# Exploring a Nanobody Interface with a Gemmata Docking-Domain Protein

The target is a TubC N-terminal docking domain-containing protein from Gemmata, and the sequence shown may be just one domain of it. The binder is a 113-residue nanobody, numbered sequentially along its chain. All structures and changes in binding described here come from computer modelling, without experimental measurement.

Target sequence: MNTRDLITALRGRGFLLAVVDGKLAVRPATRLAAADREAIRRNLPELVAALANESLAPADMKSPTVSDAWDGDLAHRLMYTADTLVSELGVSGCRTTVQDAAEAVVRAHAAENMTELRRAVSVFVTVVRGLGARSSTEARAG

Starting nanobody: QVQLQESGGGLVQAGGSLRLSCAASGNTYDLFLMGWYRQAPGKEREFVAAIAKSGITFYADSVKGRFTISRDNAKNTVYLQMNSLKPEDTAVYYCASDLGRYWGQGTQVTVSS

Folding the sequences together gives this model.
């Protein structure tokens, strides 16, 4: 099973995968089986690289998925995964920056603009991940 | 398969308030976004408001500040509090999940002047 297949399999089972400060985060970690943990450990450098590249989708070029044609099922999956991340990282959905980023996603969906949807979801995920990391640090310091 | 059941519509005078409810039942495992659309006679259905499982809310510009959406995840139920109602808010209000993947049957809201 290659690294991409591993990411797809874990996400299909409801796990969230992200790179935070150069480190792999898998949520919820308590549901990982021993075999999952071993597969992650064996593939850790490639997982970090693959997930970091997802976060840094080319700034001057959208995803090589050829289609800027509207794909409603993909849009739903991207939005569902992004929403799940908010709850998993304990980020408040009431924060203005989260609300603004979320509204951009919904506007892109309403316009059925797949390029904008991918970009807006990427921004939303970046905002949420940044707040999740900061909240953990602040809670520890306090 | 998901069923959405609206309630709370009715007749109200301008400036008044109503609260709509929408209960989801059936196979609701992957629902994350519930909300409301409305359709006035002779007009296209338009988005009103939505709320995600995470609590993030979305509003059409025409209702911001007047309408408040909330949800009870344990009951799979979404509420729309409509304040400062205007005659132009008169429409059939439809509960919808995941931006139109599932639809309720609609509830009439009539705002008289």
């Amino acid at each position: 099973m290659n690294t991409r297949d591993l990411i797809t399999a874990l996400r299909g089972r409801g796990f969230l995968l992200a790179v935070v400060d150069g480190k792999l985060a898998v949520r919820p970690a308590t549901r990982l089986a021993a075999a999952d943990r071993e597969a992650i450990r064996r593939n850790l450098p490639e997982l970090v690289a693959a997930l970091a590249n997802e976060s840094l989708a080319p700034a001057d070029m959208k995803s090589p998925t050829v289609s800027d044609a509207w794909d409603g099922d993909l849009a739903h999956r991207l939005m569902y995964t992004a929403d799940t991340l908010v709850s998993e990282l304990g980020v408040s959905g009431c924060r203005t920056t989260v609300q603004d980023a979320a509204e951009a996603v919904v506007r892109a969906h309403a316009a059925e603009n797949m390029t904008e949807l991918r970009r807006a979801v990427s921004v939303f995920v970046t905002v949420v991940r940044g707040l999740g990391a900061r909240s953990s640090t602040e809670a520890r310091a306090g | 398969q998901v069923q959405l059941q609206e309630s709370g519509g009715g007749l109200v005078q301008a400036g008044g308030s109503l609260r709509l409810s929408c209960a989801a039942s059936g196979n609701t495992y992957d629902l994350f976004l519930m909300g409301w659309y409305r359709q006035a006679p002779g007009k296209e259905r338009e988005f009103v408001a939505a709320i995600a499982k995470s609590g993030i809310t979305f509003y059409a510009d025409s209702v911001k500040g007047r309408f408040t959406i909330s949800r009870d995840n344990a009951k799979n139920t979404v509420y729309l509090q409509m304040n400062s109602l205007k005659p132009e808010d008169t429409a059939v209000y439809y509960c919808a999940s995941d931006l139109g993947r599932y639809w309720g049957q609609g509830t009439q809201v009539t705002v008289s002047s």

The site is mostly helical. One stretch of the target presents His76, Met79, Tyr80, Asp83 and Val86, while another presents Ala102, Glu103, Val106 and His109, with Phe124 nearby. The nanobody meets this surface with its three binding loops, CDR1, CDR2 and CDR3, and with framework residue Lys64.

Each candidate carries one mutation and is compared with the template, the best design so far.

## Ser54Tyr

What happens when the nanobody's Ser54, in CDR2, becomes a large aromatic residue? Predicted affinity decreases sharply. Serine hydrogen bonds to the target's Asp83 through both backbone and side chain, and rests against Val86. With tyrosine, the complex has no reliable modelled arrangement, perhaps because the ring cannot fit in so close an approach.

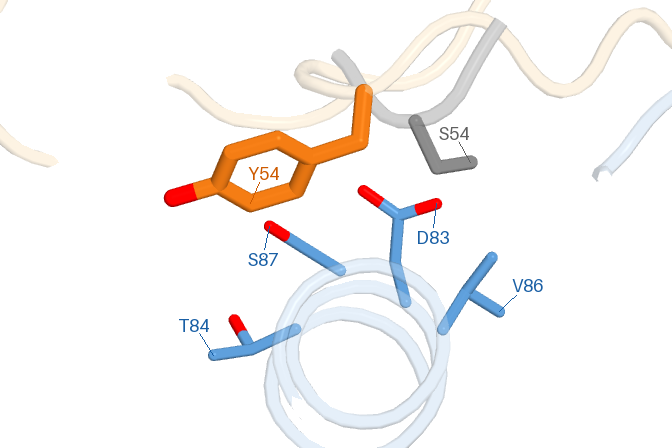
Ser54Tyr beside the target's Asp83, Thr84, Val86 and Ser87, with the old side chain gray, the new one orange and target residues blue. Throughout, dashed lines are the polar contacts of just the one model drawn; the text goes by what most predictions agree on, which may be fewer bonds.

## Ser54Leu

How does leucine fare at the same position? It brings a large predicted loss, and the nanobody's placement is again uncertain. Leucine could in principle suit the target's Val86, but it is bulkier than serine and has no hydroxyl to offer Asp83.

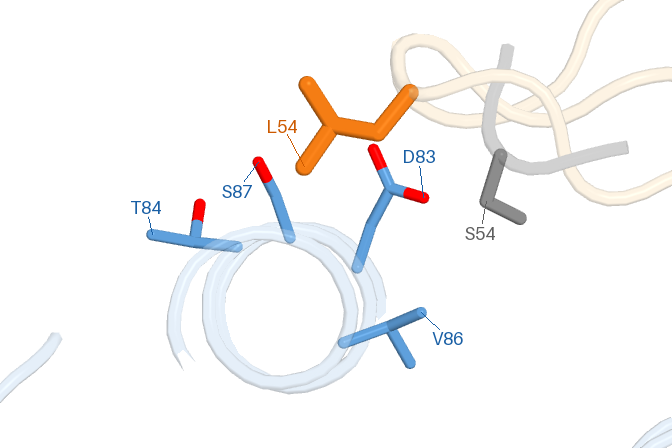
Ser54Leu with the target's Asp83, Thr84, Val86 and Ser87.

## Phe58Leu

What if Phe58, further along CDR2, trades its ring for a branched chain? This is expected to help, and the candidate becomes the template. Phenylalanine lies against the target's Ala102, Glu103 and Val106, whereas leucine keeps the first two in this model. No added contact explains the gain, though a smaller hydrophobic group may settle more easily against the helix.

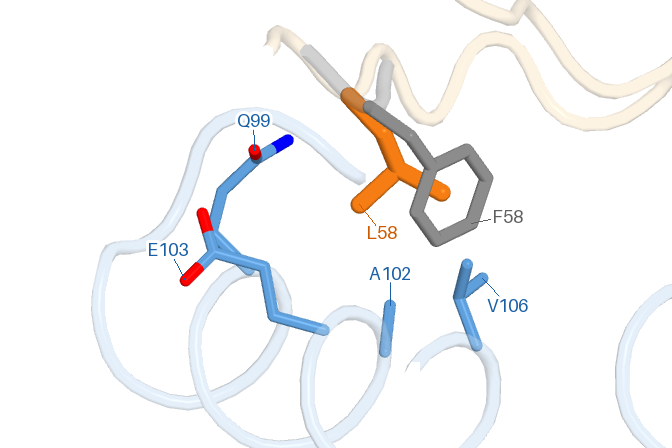
Phe58Leu with the target's Gln99, Ala102, Glu103 and Val106.

## Ser54Arg

Can a positive charge replace the nanobody's Ser54, facing the target's acidic Asp83? The predicted loss is severe. Serine's hydrogen bonds and its contact with Val86 give way to a complex that cannot be modelled with confidence. Three chemically different, larger residues share this result, suggesting that space is tight.

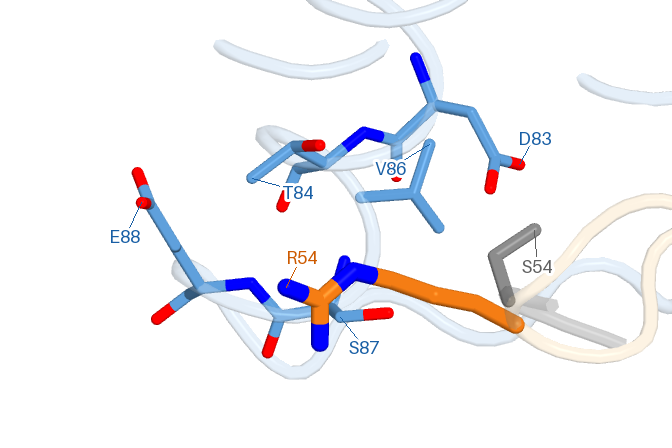
Ser54Arg laid onto the template's pose, near the target's Asp83, Thr84, Val86, Ser87 and Glu88.

## Arg101Glu

What does reversing the charge of Arg101 in CDR3 do? It is expected to hurt. In the current template, arginine lies against the target's His76 and hydrogen bonds to it. The shorter glutamate only grazes that histidine, so lost reach is a plausible cause.

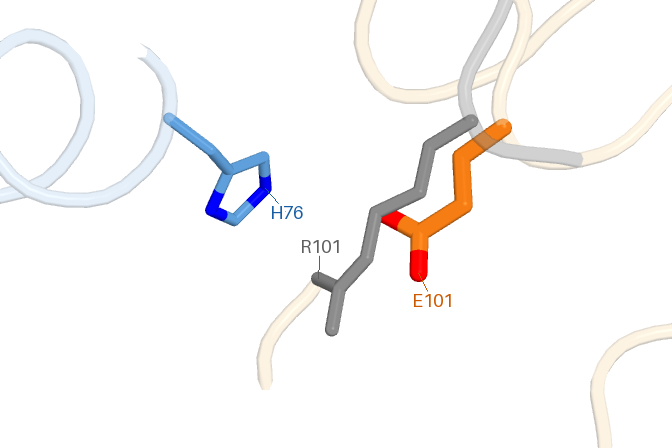
Arg101Glu beside the target's His76.

## Ile56Thr

How does the interface respond when CDR2's Ile56 becomes polar threonine? Predicted affinity falls. Isoleucine nestles among the target's Val86, Gly93, Val98 and Phe124, but threonine retains only Gly93. The neighbouring nanobody residue, Thr57, gains a hydrogen bond to the target's Gln99, which apparently cannot make up for the vacated hydrophobic patch.

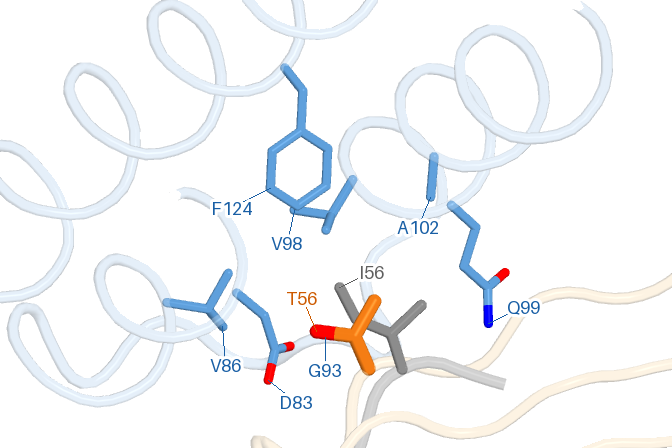
Ile56Thr among the target's Asp83, Val86, Gly93, Val98, Gln99, Ala102 and Phe124.

## Arg101Thr

And if the nanobody's Arg101 becomes small and neutral? The result is a predicted loss. Arginine's packing and hydrogen bond with the target's His76 disappear, and threonine makes no consistent contact. Since neutral and acidic replacements both fall short, charge repulsion alone is an unlikely explanation; arginine's length and donor groups probably matter.

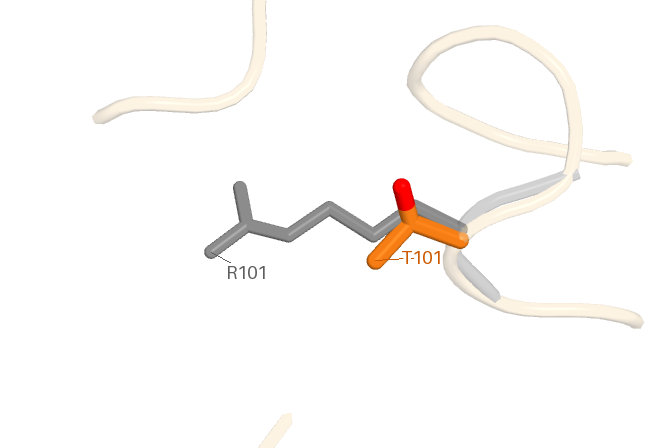
Arg101Thr with the template laid onto the new pose and no target residue close enough to draw.

## Ala52Met

What comes of lengthening Ala52 in CDR2 to methionine? This mutation is expected to hurt. Alanine only brushes the target's Asp83, while methionine presses against it, and the nanobody's Arg101 loses its hydrogen bond to His76. Hydrophobic bulk is a poor partner for a carboxylate and may also nudge the nanobody out of position.

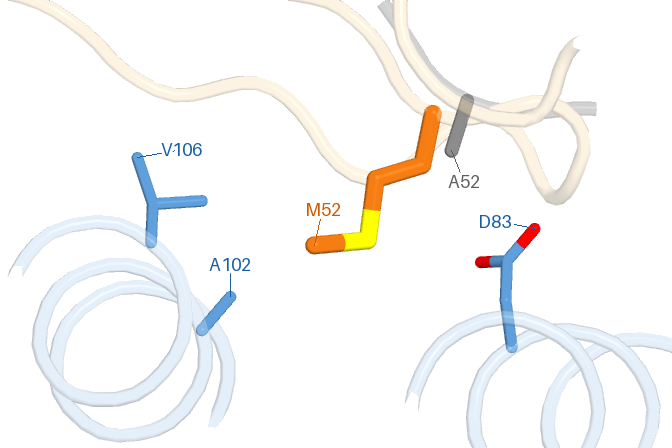
Ala52Met with the target's Asp83, Ala102 and Val106.

## Thr57Gln

Does glutamine in place of CDR2's Thr57 make a difference? Predicted affinity stays about level, and the template is kept. Threonine's backbone hydrogen bonds to the target's Gln99, whereas the new residue makes only glancing contact. That bond seems to contribute little.

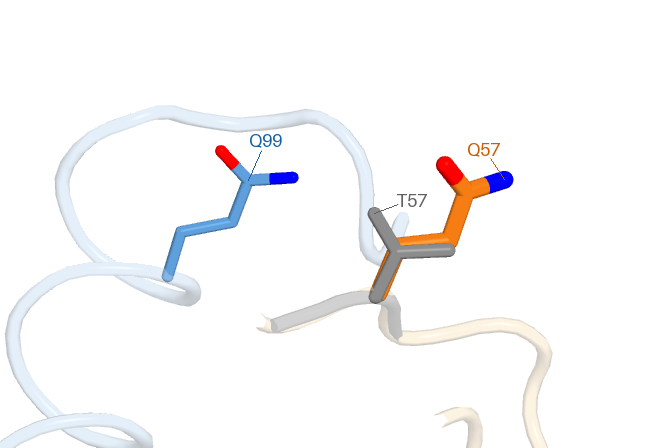
Thr57Gln beside the target's Gln99.

## Ala52His

How does a polar ring behave at the nanobody's position 52? Predicted affinity drops steeply. Alanine's light touch on the target's Asp83 is replaced by no dependable binding arrangement at all. Histidine can hydrogen bond to aspartate, but there may be too little room for it.

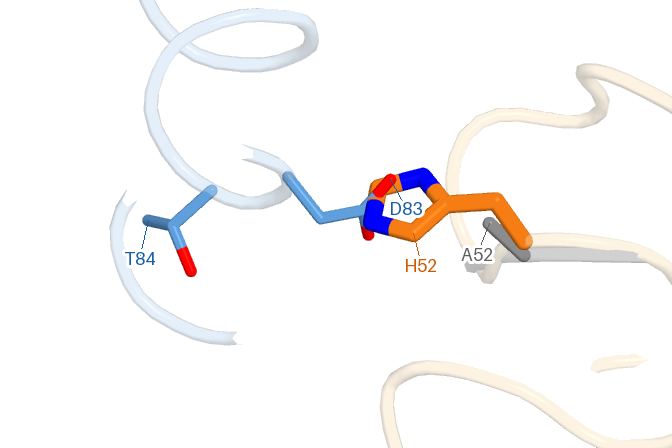
Ala52His laid onto the template's pose, near the target's Asp83 and Thr84.

## Lys53Leu

What follows when Lys53 in CDR2 becomes uncharged leucine? There is a predicted gain, and this candidate becomes the template, retaining Leu58. Both lysine and leucine hardly reach the target's Asp83, so the local contacts do not explain the result.

The changes appear elsewhere. Tyr29 in CDR1 now lies against the target's His76 and Arg77 and forms a backbone hydrogen bond to His76, while the nanobody's Asp30 and Arg101 lose their bonds to that histidine. The benefit may come indirectly from this reseating of CDR1.

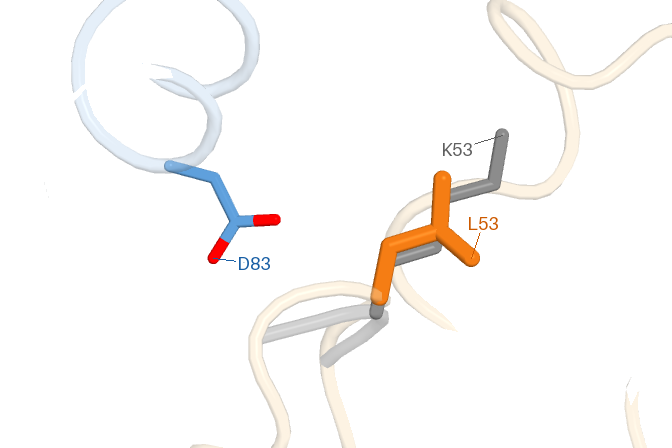
Lys53Leu beside the target's Asp83.

## Leu58Phe

What if the nanobody's position 58 returns to phenylalanine in this new setting? Predicted affinity decreases. Both residues now contact the target's Ala102, Glu103 and Val106, but with phenylalanine the nanobody's Ile56 loses touch with Val86. The ring may hold CDR2 slightly out of place, which would fit leucine's advantage in both comparisons.

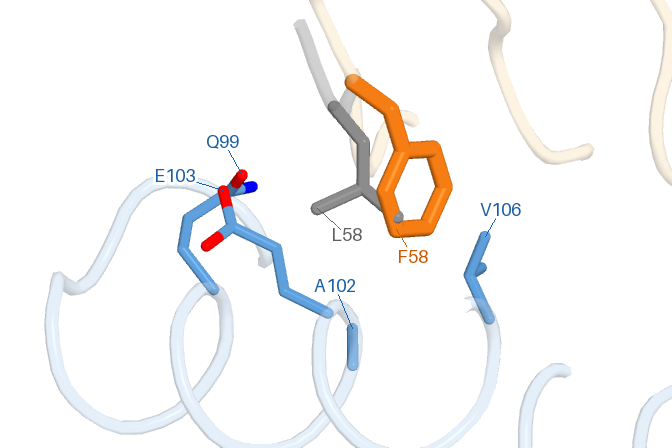
Leu58Phe with the target's Gln99, Ala102, Glu103 and Val106.

## Asp98Glu

What is the effect of extending the nanobody's Asp98, in CDR3, by one carbon? The change is predicted to be roughly neutral, so aspartate stays. Both acids lie against the target's His76 and hydrogen bond to it, suggesting that this contact accommodates either length.

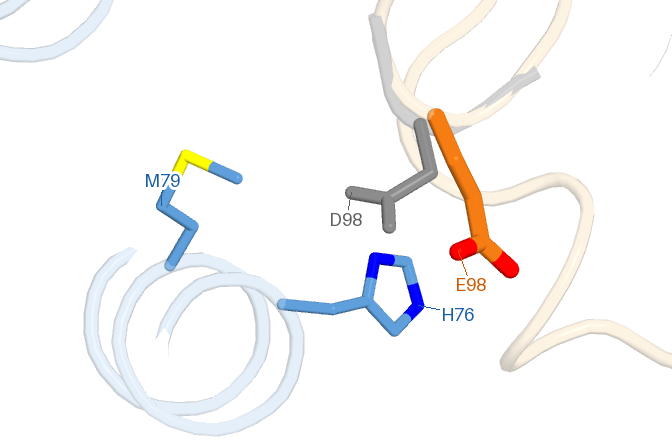
Asp98Glu with the target's His76 and Met79.

## Ala52Lys

How does lysine do in place of the nanobody's Ala52? It is expected to hurt badly. Alanine sits at the fringe of the target's Asp83, where lysine might form a salt bridge, yet no convincing complex emerges. Together with methionine and histidine, this points to a size limit.

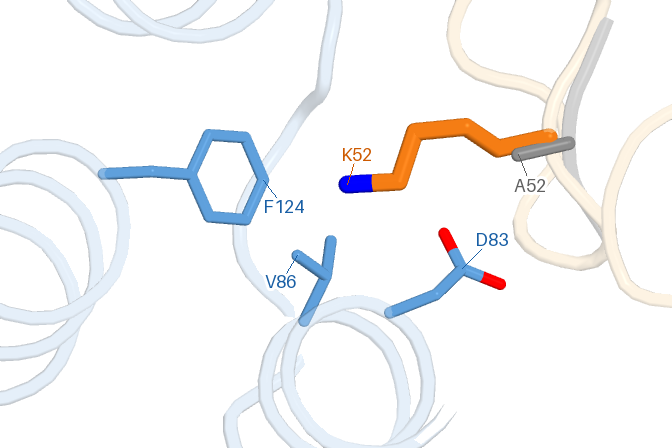
Ala52Lys laid onto the template's pose, near the target's Asp83, Val86 and Phe124.

## Phe32Ser

What happens if Phe32 in CDR1 shrinks to serine? Predicted affinity is essentially unchanged, and the template stands. Phenylalanine touches the target's His76, Met79, Tyr80 and Asp83, while serine reaches only Tyr80. The contacts do not account for this tolerance, a reminder that a broad footprint need not mean a large contribution.

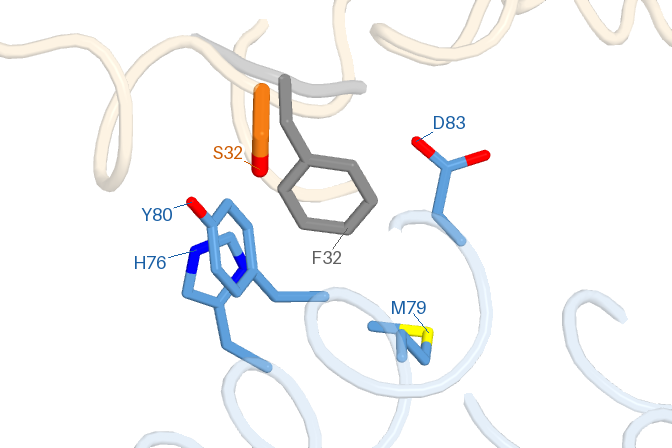
Phe32Ser with the target's His76, Met79, Tyr80 and Asp83.

## Tyr29Phe

What does removing the hydroxyl from CDR1's Tyr29 do? It causes a large predicted loss. Tyrosine lies against the target's His76, Arg77 and Tyr80, with a backbone hydrogen bond to His76, but phenylalanine holds no lasting contact. The nanobody's Asp30 and Arg101 regain their bonds to His76, and Arg101 loses a salt bridge with the target's Asp73.

This resembles the arrangement before Lys53Leu. The hydroxyl may help stabilize the loop's newer position, although no bond made by the hydroxyl itself is evident at the interface.

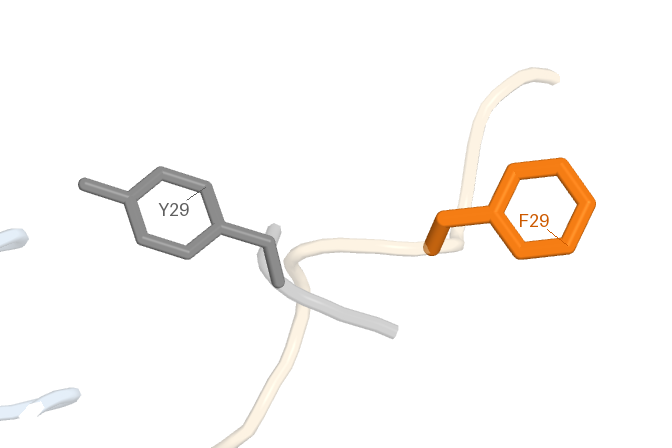
Tyr29Phe with the template laid onto the new pose and no target residue close enough to draw.

## The resulting design

The best design carries Lys53Leu/Phe58Leu. Its predicted affinity is much higher than that of the starting nanobody, and its interface is modelled with confidence.

Final nanobody: QVQLQESGGGLVQAGGSLRLSCAASGNTYDLFLMGWYRQAPGKEREFVAAIALSGITLYADSVKGRFTISRDNAKNTVYLQMNSLKPEDTAVYYCASDLGRYWGQGTQVTVSS

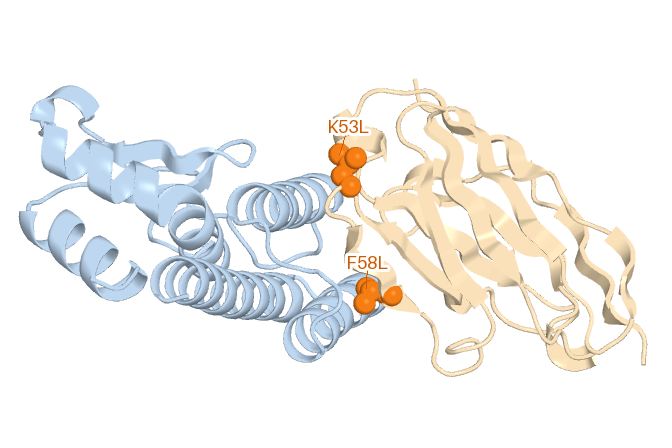
The whole final complex, with the target pale blue, the nanobody pale orange and the Lys53Leu/Phe58Leu side chains as orange spheres.

## What this target wants from a binder

Around the target's Asp83, the predictions favor small nanobody residues: serine at 54 for close hydrogen bonding, and alanine at 52. Every larger replacement tried at these positions is expected to hurt, even those with a complementary charge. Between them, leucine is preferred to lysine at 53, apparently for indirect reasons.

On the hydrophobic surface, the predictions favor medium-sized aliphatic side chains. The nanobody's Ile56 covers the target's Val86, Val98 and Phe124, and its Leu58 lies along Ala102, Glu103 and Val106. Threonine at 56 and phenylalanine at 58 are best avoided.

Near the target's His76, the models favor tyrosine, hydroxyl included, at nanobody position 29, and a long, basic arginine at 101, which ends up paired with Asp73. Either acid serves at nanobody position 98, and positions 32 and 57 each tolerate the one replacement tried. The nanobody's Lys64 forms a salt bridge with Glu103, and its Leu99 contacts Met79, Val106 and His109, but neither is mutated here, so their importance remains untested.